# Reading a minibinder's interface with salmonid apolipoprotein M

The target, apolipoprotein M from Salmoninae: MYLGKWYFIAAAGVKESDVQMFRQMDSTVFHLNETSKKTLLLTGAMRMGVHCIMKNWTYTIQSGKDDLTSEGRPELQTLVWSGEWLNCTQCILLQEIERHLDPLETHDTLNRFMLYARDSALLDNKVVKAFQTQTACKNMDRFVHLPQEKELCKLENKV

The starting binder, a 66-residue miniprotein: MLKKKTFRFKIVTDDGEDPLDDEEEREELLMFLAMLMRFFFSNIKDIKISQDGNFITVTVTFKASN

The two are predicted to dock like this:
């Protein structure tokens, strides 16, 4: 079951711009709640220095779209993968993919994976290394491991 | 065609200290939020950021894809 609290552990992407923002983040958590059939409410608290930045948004499972990116990146889809390919039952991965339908346009194609775990302190380092290795095999050489050094932000139900 | 979208973010600083007294920390926060908008929008023309207490409102002007 993928609902509940998730710690953001690591990310990997094809281009530095796909992951650059994550390099400024520390202890970061998300809470996933089901608000209706096939719709999730995500509540996030991002640690950036001495600040906690909090935001709610909605993700529709069938469409792979959320309400933050639907107008700004209408071709972006978010896919949810189990941690099975990392041999991690406490893990989940999100993949953000942006495709362009017109092959003649200059593309700013996005493809990145984000690794989440139920417990950041108990996560086996072999899992993070496997994530880095396997995403590198997919040409995702831009890797970020969030330090988890700063105090965790408190999760709230609203922003 | 240019469109605008507005977001509200709640900002909480450690143990209730006023995070925005320090000009450098405020500038770092605003730069981070601007970079975050780059993640949500691929074709940004302008970003306006305003503050009201513990909330920061970000308005993005972007070129809509057709």

The site centred on a target strand around H51 to K55. In the starting model, the binder's first strand paired with it through backbone hydrogen bonds to C52 and M54. The binder's helix lay against a methionine-rich patch (target M21, M25 and M48), with its far end reaching target L68 to R73.

Nothing here was measured: all structures and binding effects are computational predictions. A script chose the swaps, and each candidate was built on the running best.

## The helix end and nearby strand

With F40T in place, the binder was predicted to bind worse than the starting design. Binder F40 had rested against target L68 and T69, and the variant could not be placed reliably on the target. Threonine is small, polar and a poor helix former, so it probably could not stand in for the ring.

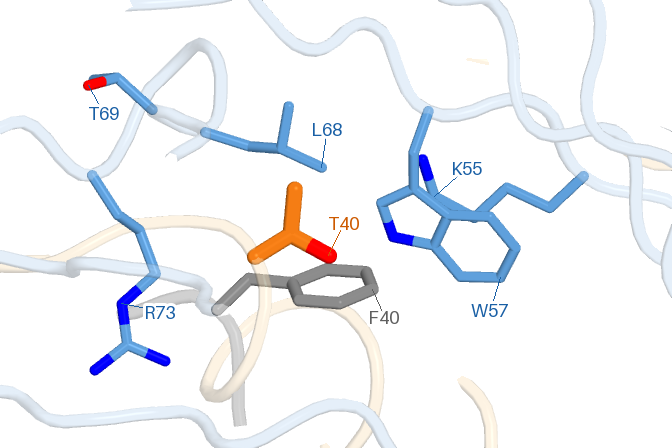
F40T near target L68, T69 and R73, with the old side chain in gray, the new one in orange and target residues in blue. Only one of the repeated predictions is pictured each time, with dashes for its possible hydrogen bonds; some don't hold up in repeat predictions, and the text doesn't count them.

The next candidate carried I11V+L36Y+S42P, and its predicted affinity fell. Binder I11 had touched target H51 and I53, L36 had touched target M21, and S42 had made a backbone hydrogen bond with target G72. Proline has no backbone NH to donate, which makes it a suspect, but no dependable complex emerged and the three swaps could not be separated.

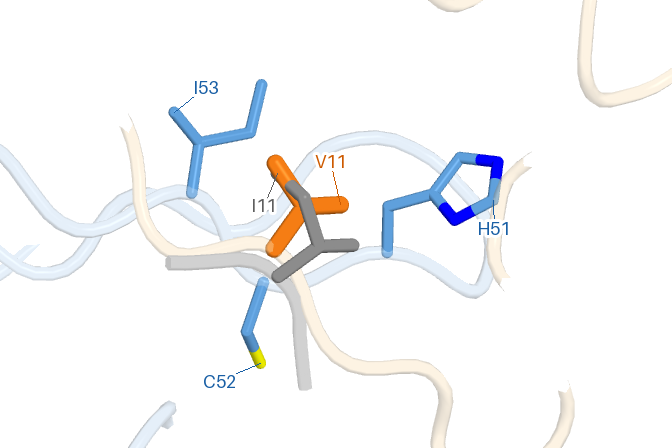
I11V beside target H51, C52 and I53.

The short version for R8Q+L33M+F41Q: binding was predicted to be worse. Binder R8 had only grazed target K55, while L33 lay against target I53 and F41 against G72. Trading that ring for a polar amide may have cost nonpolar contact, though the new binding mode was too uncertain to tell.

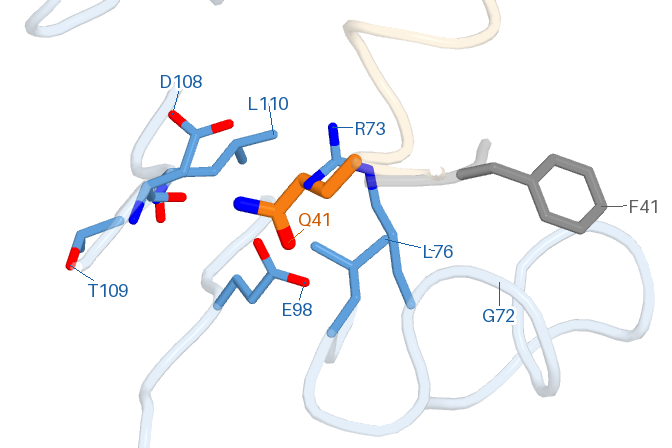
F41Q near target G72 and R73, with the variant laid onto the earlier design's pose.

Compared with the running best, K5Y+R8Y+F41L produced looser predicted binding. Binder K5 had hydrogen-bonded to the backbone of target D67. The swaps removed two positive charges and the ring beside target G72, but without a trustworthy pose none could be singled out. The starting design remained the running best.

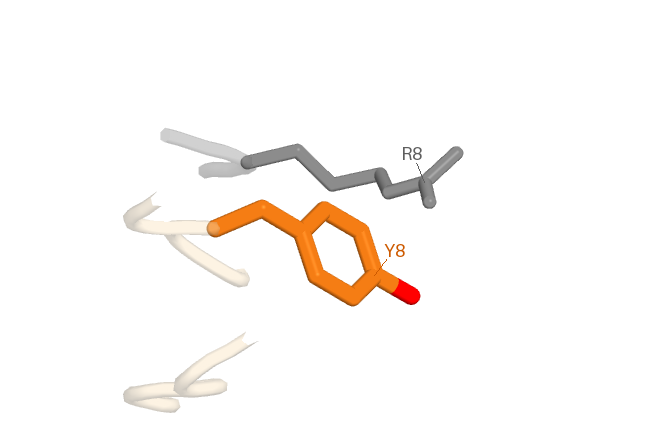
R8Y laid onto the earlier design's pose, with no target residue close enough to draw.

## The paired strand

The K10Y variant was predicted to gain a great deal of affinity. Binder K10 had formed a salt bridge with target E156. Tyrosine gave that up while keeping the backbone hydrogen bond with target M54 and the packing against M54 and V159. Binder E25 also came into contact with target V50. A broad ring that favors strand geometry plausibly suited this nonpolar spot better than a flexible charged chain. K10Y was carried forward.

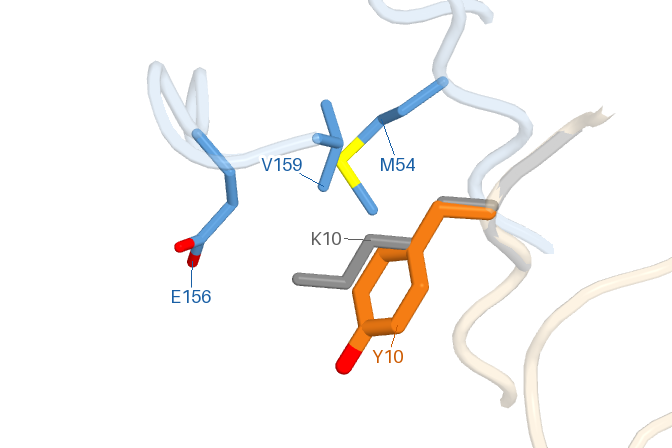
K10Y with target M54, E156 and V159.

With F7N+T13K+F62Y added, the binder was predicted to bind far better. Binder N7 kept the contact with target L68 but let go of K55. K13 still lay along target V50 and H51, without threonine's hydrogen bond to H51. Y62 added a hydrogen bond to target E71, as its new hydroxyl would allow.

Elsewhere, binder K5 traded its bond to target D67 for packing against L68, and binder P19 and F40 gained backbone hydrogen bonds to target H51 and R73, respectively. No single swap could claim the credit, and all three joined the running best.

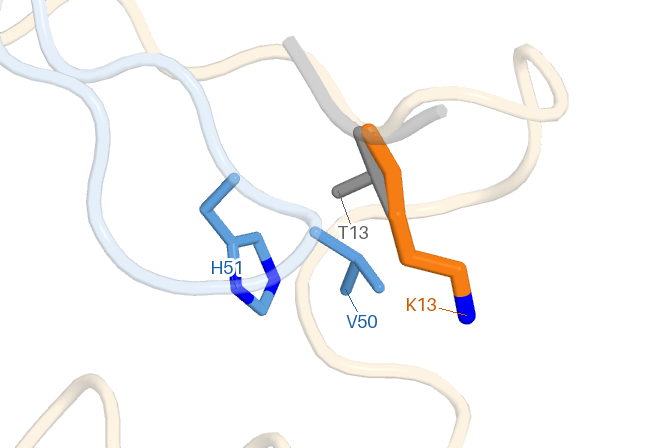
T13K alongside target V50 and H51.

## The helix face and neighboring strand

F32L came next, and predicted affinity dropped sharply. Binder F32 had spanned target M21, Q24, M25, M48 and I53, whereas leucine reached only Q24 and M48. Binder K5 and N7 also slipped off target L68. Methionines pack well around aromatic rings, and leucine was probably too small to bridge this patch.

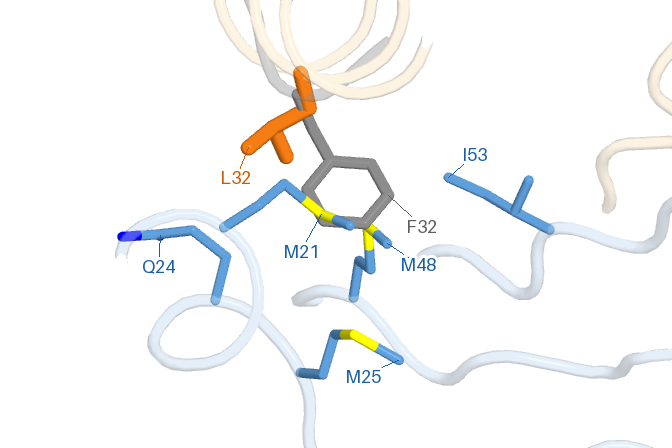
F32L among target M21, Q24, M25, M48 and I53.

For I11M+F32L+R38L, the forecast was much worse binding. The model found no convincing arrangement on the target. F32L had already been costly alone, so this said little about putting methionine beside target H51 and I53, or about replacing binder R38, which had made a backbone hydrogen bond to target R73.

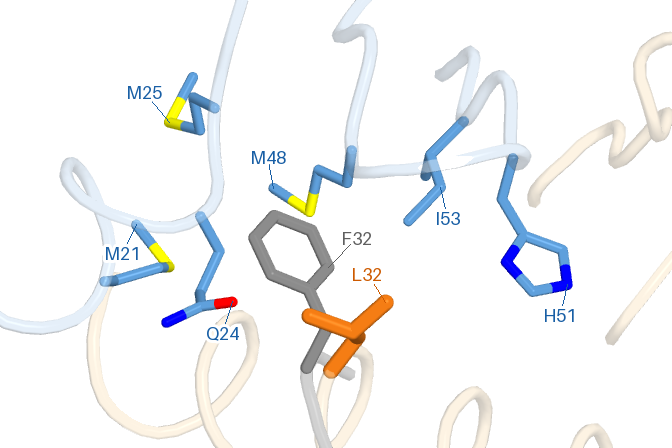
F32L in the triple variant, with target M21, Q24, M25, M48, H51 and I53.

Set against the running best, E25A+E28V+F32Y gave far looser predicted binding. The pose shifted. Binder A25 lost the contact with target V50, V28 picked up target H51, and Y32 only brushed target M48 and I53. A hydroxyl may be unwelcome among those nonpolar side chains, although the other two swaps could have contributed.

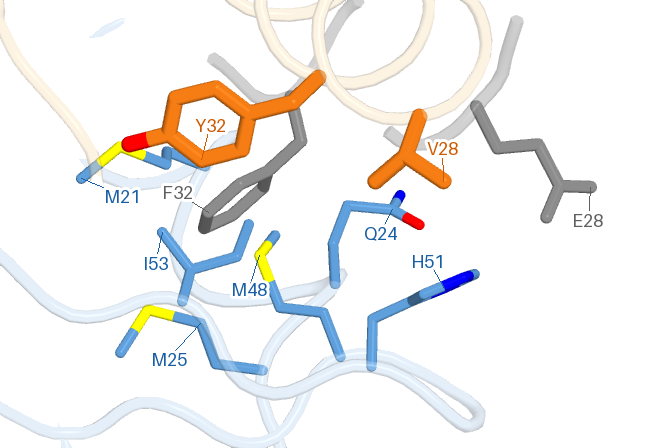
F32Y and E28V near target M21, M25, M48, H51 and I53.

The I11V variant was expected to keep about the affinity of the running best. Valine still touched target H51 and I53, and binder L33 settled against I53. Both isoleucine and valine are branched strand formers, and the extra methyl group seemed dispensable. That pointed toward L36Y or S42P in the earlier triple, albeit on a different background. The running best kept I11.

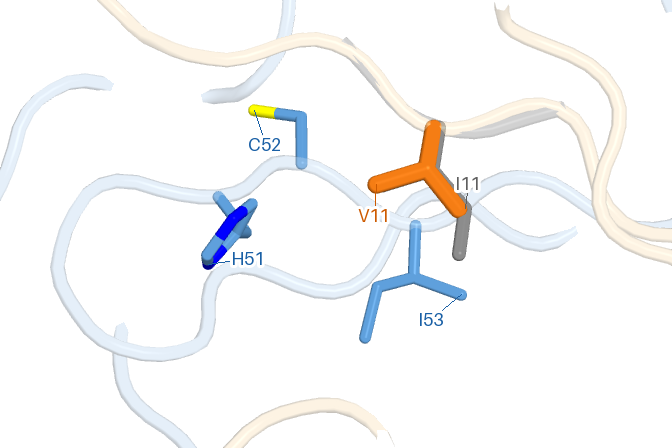
I11V on its own, against target H51 and I53.

With K5R+L33K+F55V in place, the binder was predicted to bind much worse. Binder K5 had formed a salt bridge with target E71, L33 had sat at the edge of target I53, and binder F55 had leaned on target K158. Arginine preserved the charge, so a lysine in nonpolar surroundings or the missing ring seemed likelier causes. No reliable pose was available to check.

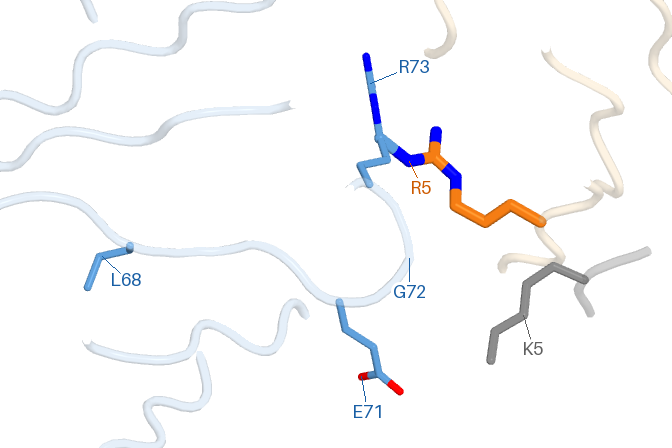
K5R near target L68, E71, G72 and R73.

Y10I+L29I+L36M lowered the predicted affinity. Binder I10 kept its hold on target M54 but lost K158, which the tyrosine touched in the running best. I29 retained target H51 while losing M48 and I53. M36 added target M46 to its contact with M21. The lost packing may have outweighed that addition, but the swaps were not isolated.

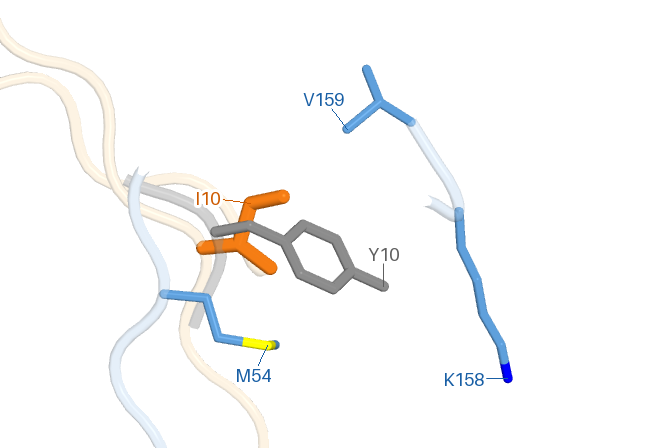
Y10I with target M54, K158 and V159.

## The loop and the side chains around it

In short, D15A was predicted to make binding much worse. Neither aspartate nor alanine touched the target consistently, so local contacts did not explain it. Farther away, binder K5, N7 and F40 all lost target L68. The aspartate may have helped shape the loop and thereby seat the binder.

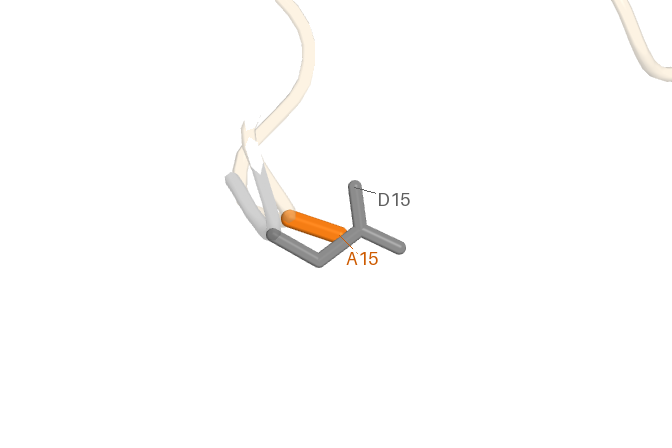
D15A, with no target residue near enough to show.

Relative to the running best, Y10W+D14Q+E25M produced far weaker modelled binding. Binder W10 stayed on target M54 but touched K55 and N56 in place of K158. Q14 reduced the salt bridge with target R47 to a hydrogen bond and lost the backbone bond with V50. The new methionine at binder position 25 left target V50 for a backbone hydrogen bond to H51, and binder K13 lost both those partners. The disturbed loop was a plausible cause, so tryptophan itself could not be judged.

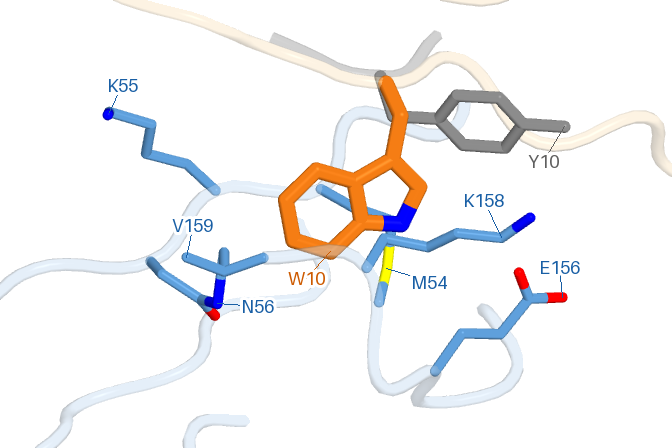
Y10W near target M54, K55, N56 and K158.

## Along the helix

The L36F variant was predicted to bind about as well as the running best. Phenylalanine kept target M21 and also reached M46 and W57. There was evidently room for a ring in the model, but the extra contact brought no clear benefit, and L36 stayed.

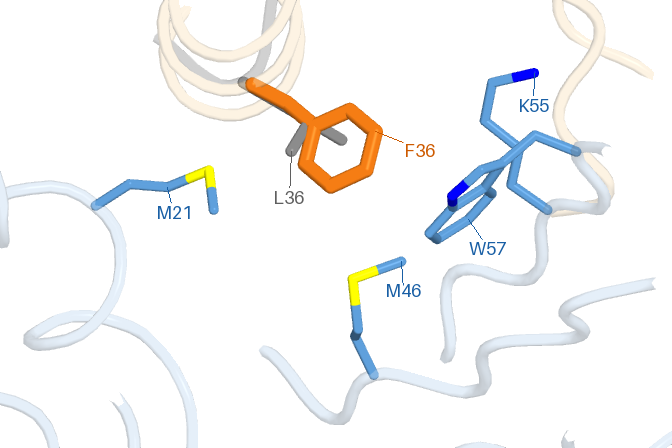
L36F with target M21, M46 and W57.

With L29V, the binder was expected to bind worse. Binder L29 had reached target M48, H51 and I53, while valine touched only H51, just as isoleucine had. Both replacements branch close to the backbone, which suits a helix less well and probably denied them leucine's reach across the strand.

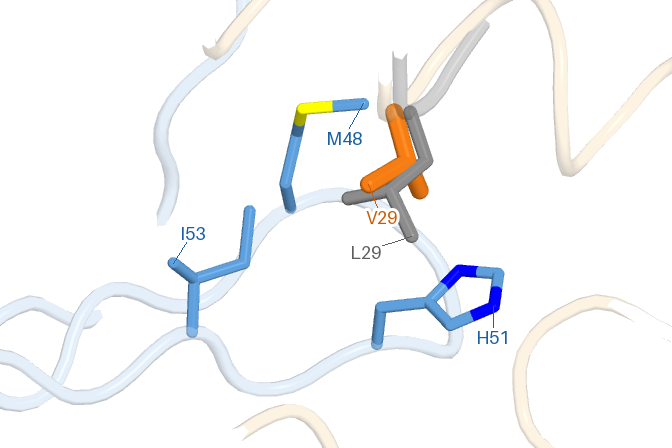
L29V facing target M48, H51 and I53.

## Around target R47 to H51

When K13N was introduced, predicted affinity fell steeply. Asparagine made a hydrogen bond to target H51 but gave up lysine's packing along V50 and H51. Binder P19 lost its bond to H51, and K5 and N7 left target L68. The earlier threonine had also packed here, so nonpolar contact appeared to matter more than a hydrogen bond alone.

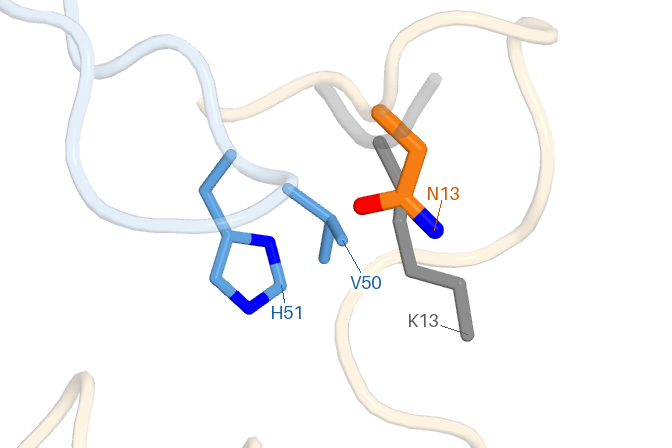
K13N beside target V50 and H51.

The verdict on D14E was much poorer predicted binding. Despite keeping the charge, glutamate lost the salt bridge with target R47 and the backbone hydrogen bond with V50, which it now merely skimmed. Binder K5, N7 and F40 also lost target L68. Together with the glutamine variant, this suggested that aspartate's short length mattered to the fit.

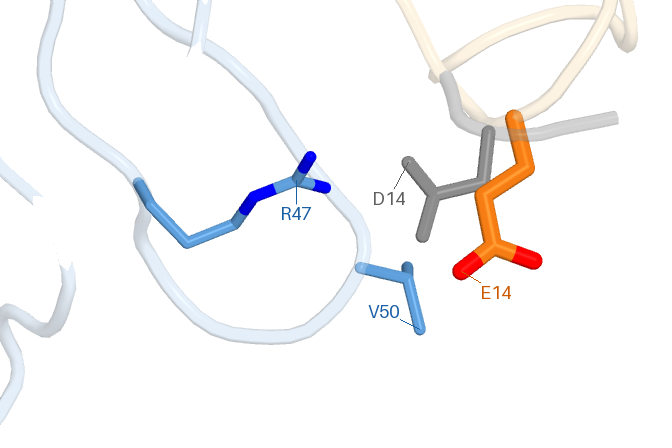
D14E with target R47 and V50.

Measured against the running best in the model, P19E produced far looser predicted binding. The backbone hydrogen bond from binder P19 to target H51 disappeared, and glutamate found no lasting partner. Binder K5, N7 and F40 again came off target L68. Proline's rigidity may have held this already acidic loop in a useful shape.

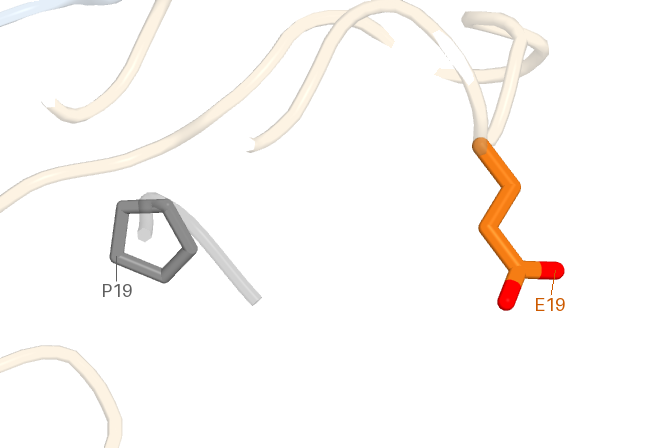
P19E with the old binder laid onto the new pose and no target residue close enough to draw.

## The whole interface

The overall best design carried F7N+K10Y+T13K+F62Y. It was predicted to bind far better than the start, with a confidently modelled interface.

Its sequence: MLKKKTNRFYIVKDDGEDPLDDEEEREELLMFLAMLMRFFFSNIKDIKISQDGNFITVTVTYKASN

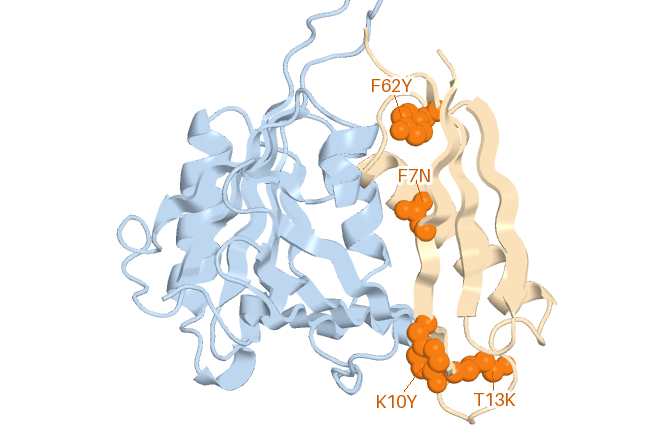
The final complex, with the target in pale blue, the binder in pale orange and the changed side chains as orange spheres.

The predictions favored a binder strand paired with target C52 and M54, with tyrosine at binder position 10 over M54 and either isoleucine or valine at 11. They favored lysine over asparagine at 13, along target V50 and H51, and aspartate at 14 for target R47. Binder Y62 supplied a hydrogen bond to target E71, though its benefit was only seen together with N7 and K13.

On the binder's helix, the models preferred leucine at 29, phenylalanine at 32 across the methionine patch, and phenylalanine over threonine at 40 beside target L68. Position 36 accepted leucine or phenylalanine.

The changes to avoid, by these predictions, were shrinking F32 or F40, putting valine at 29, lengthening D14, and replacing D15 or P19 in the loop. Several of those loop swaps also cost contact with distant target L68, suggesting that this target wants a binder shaped to hold both ends of the site at once.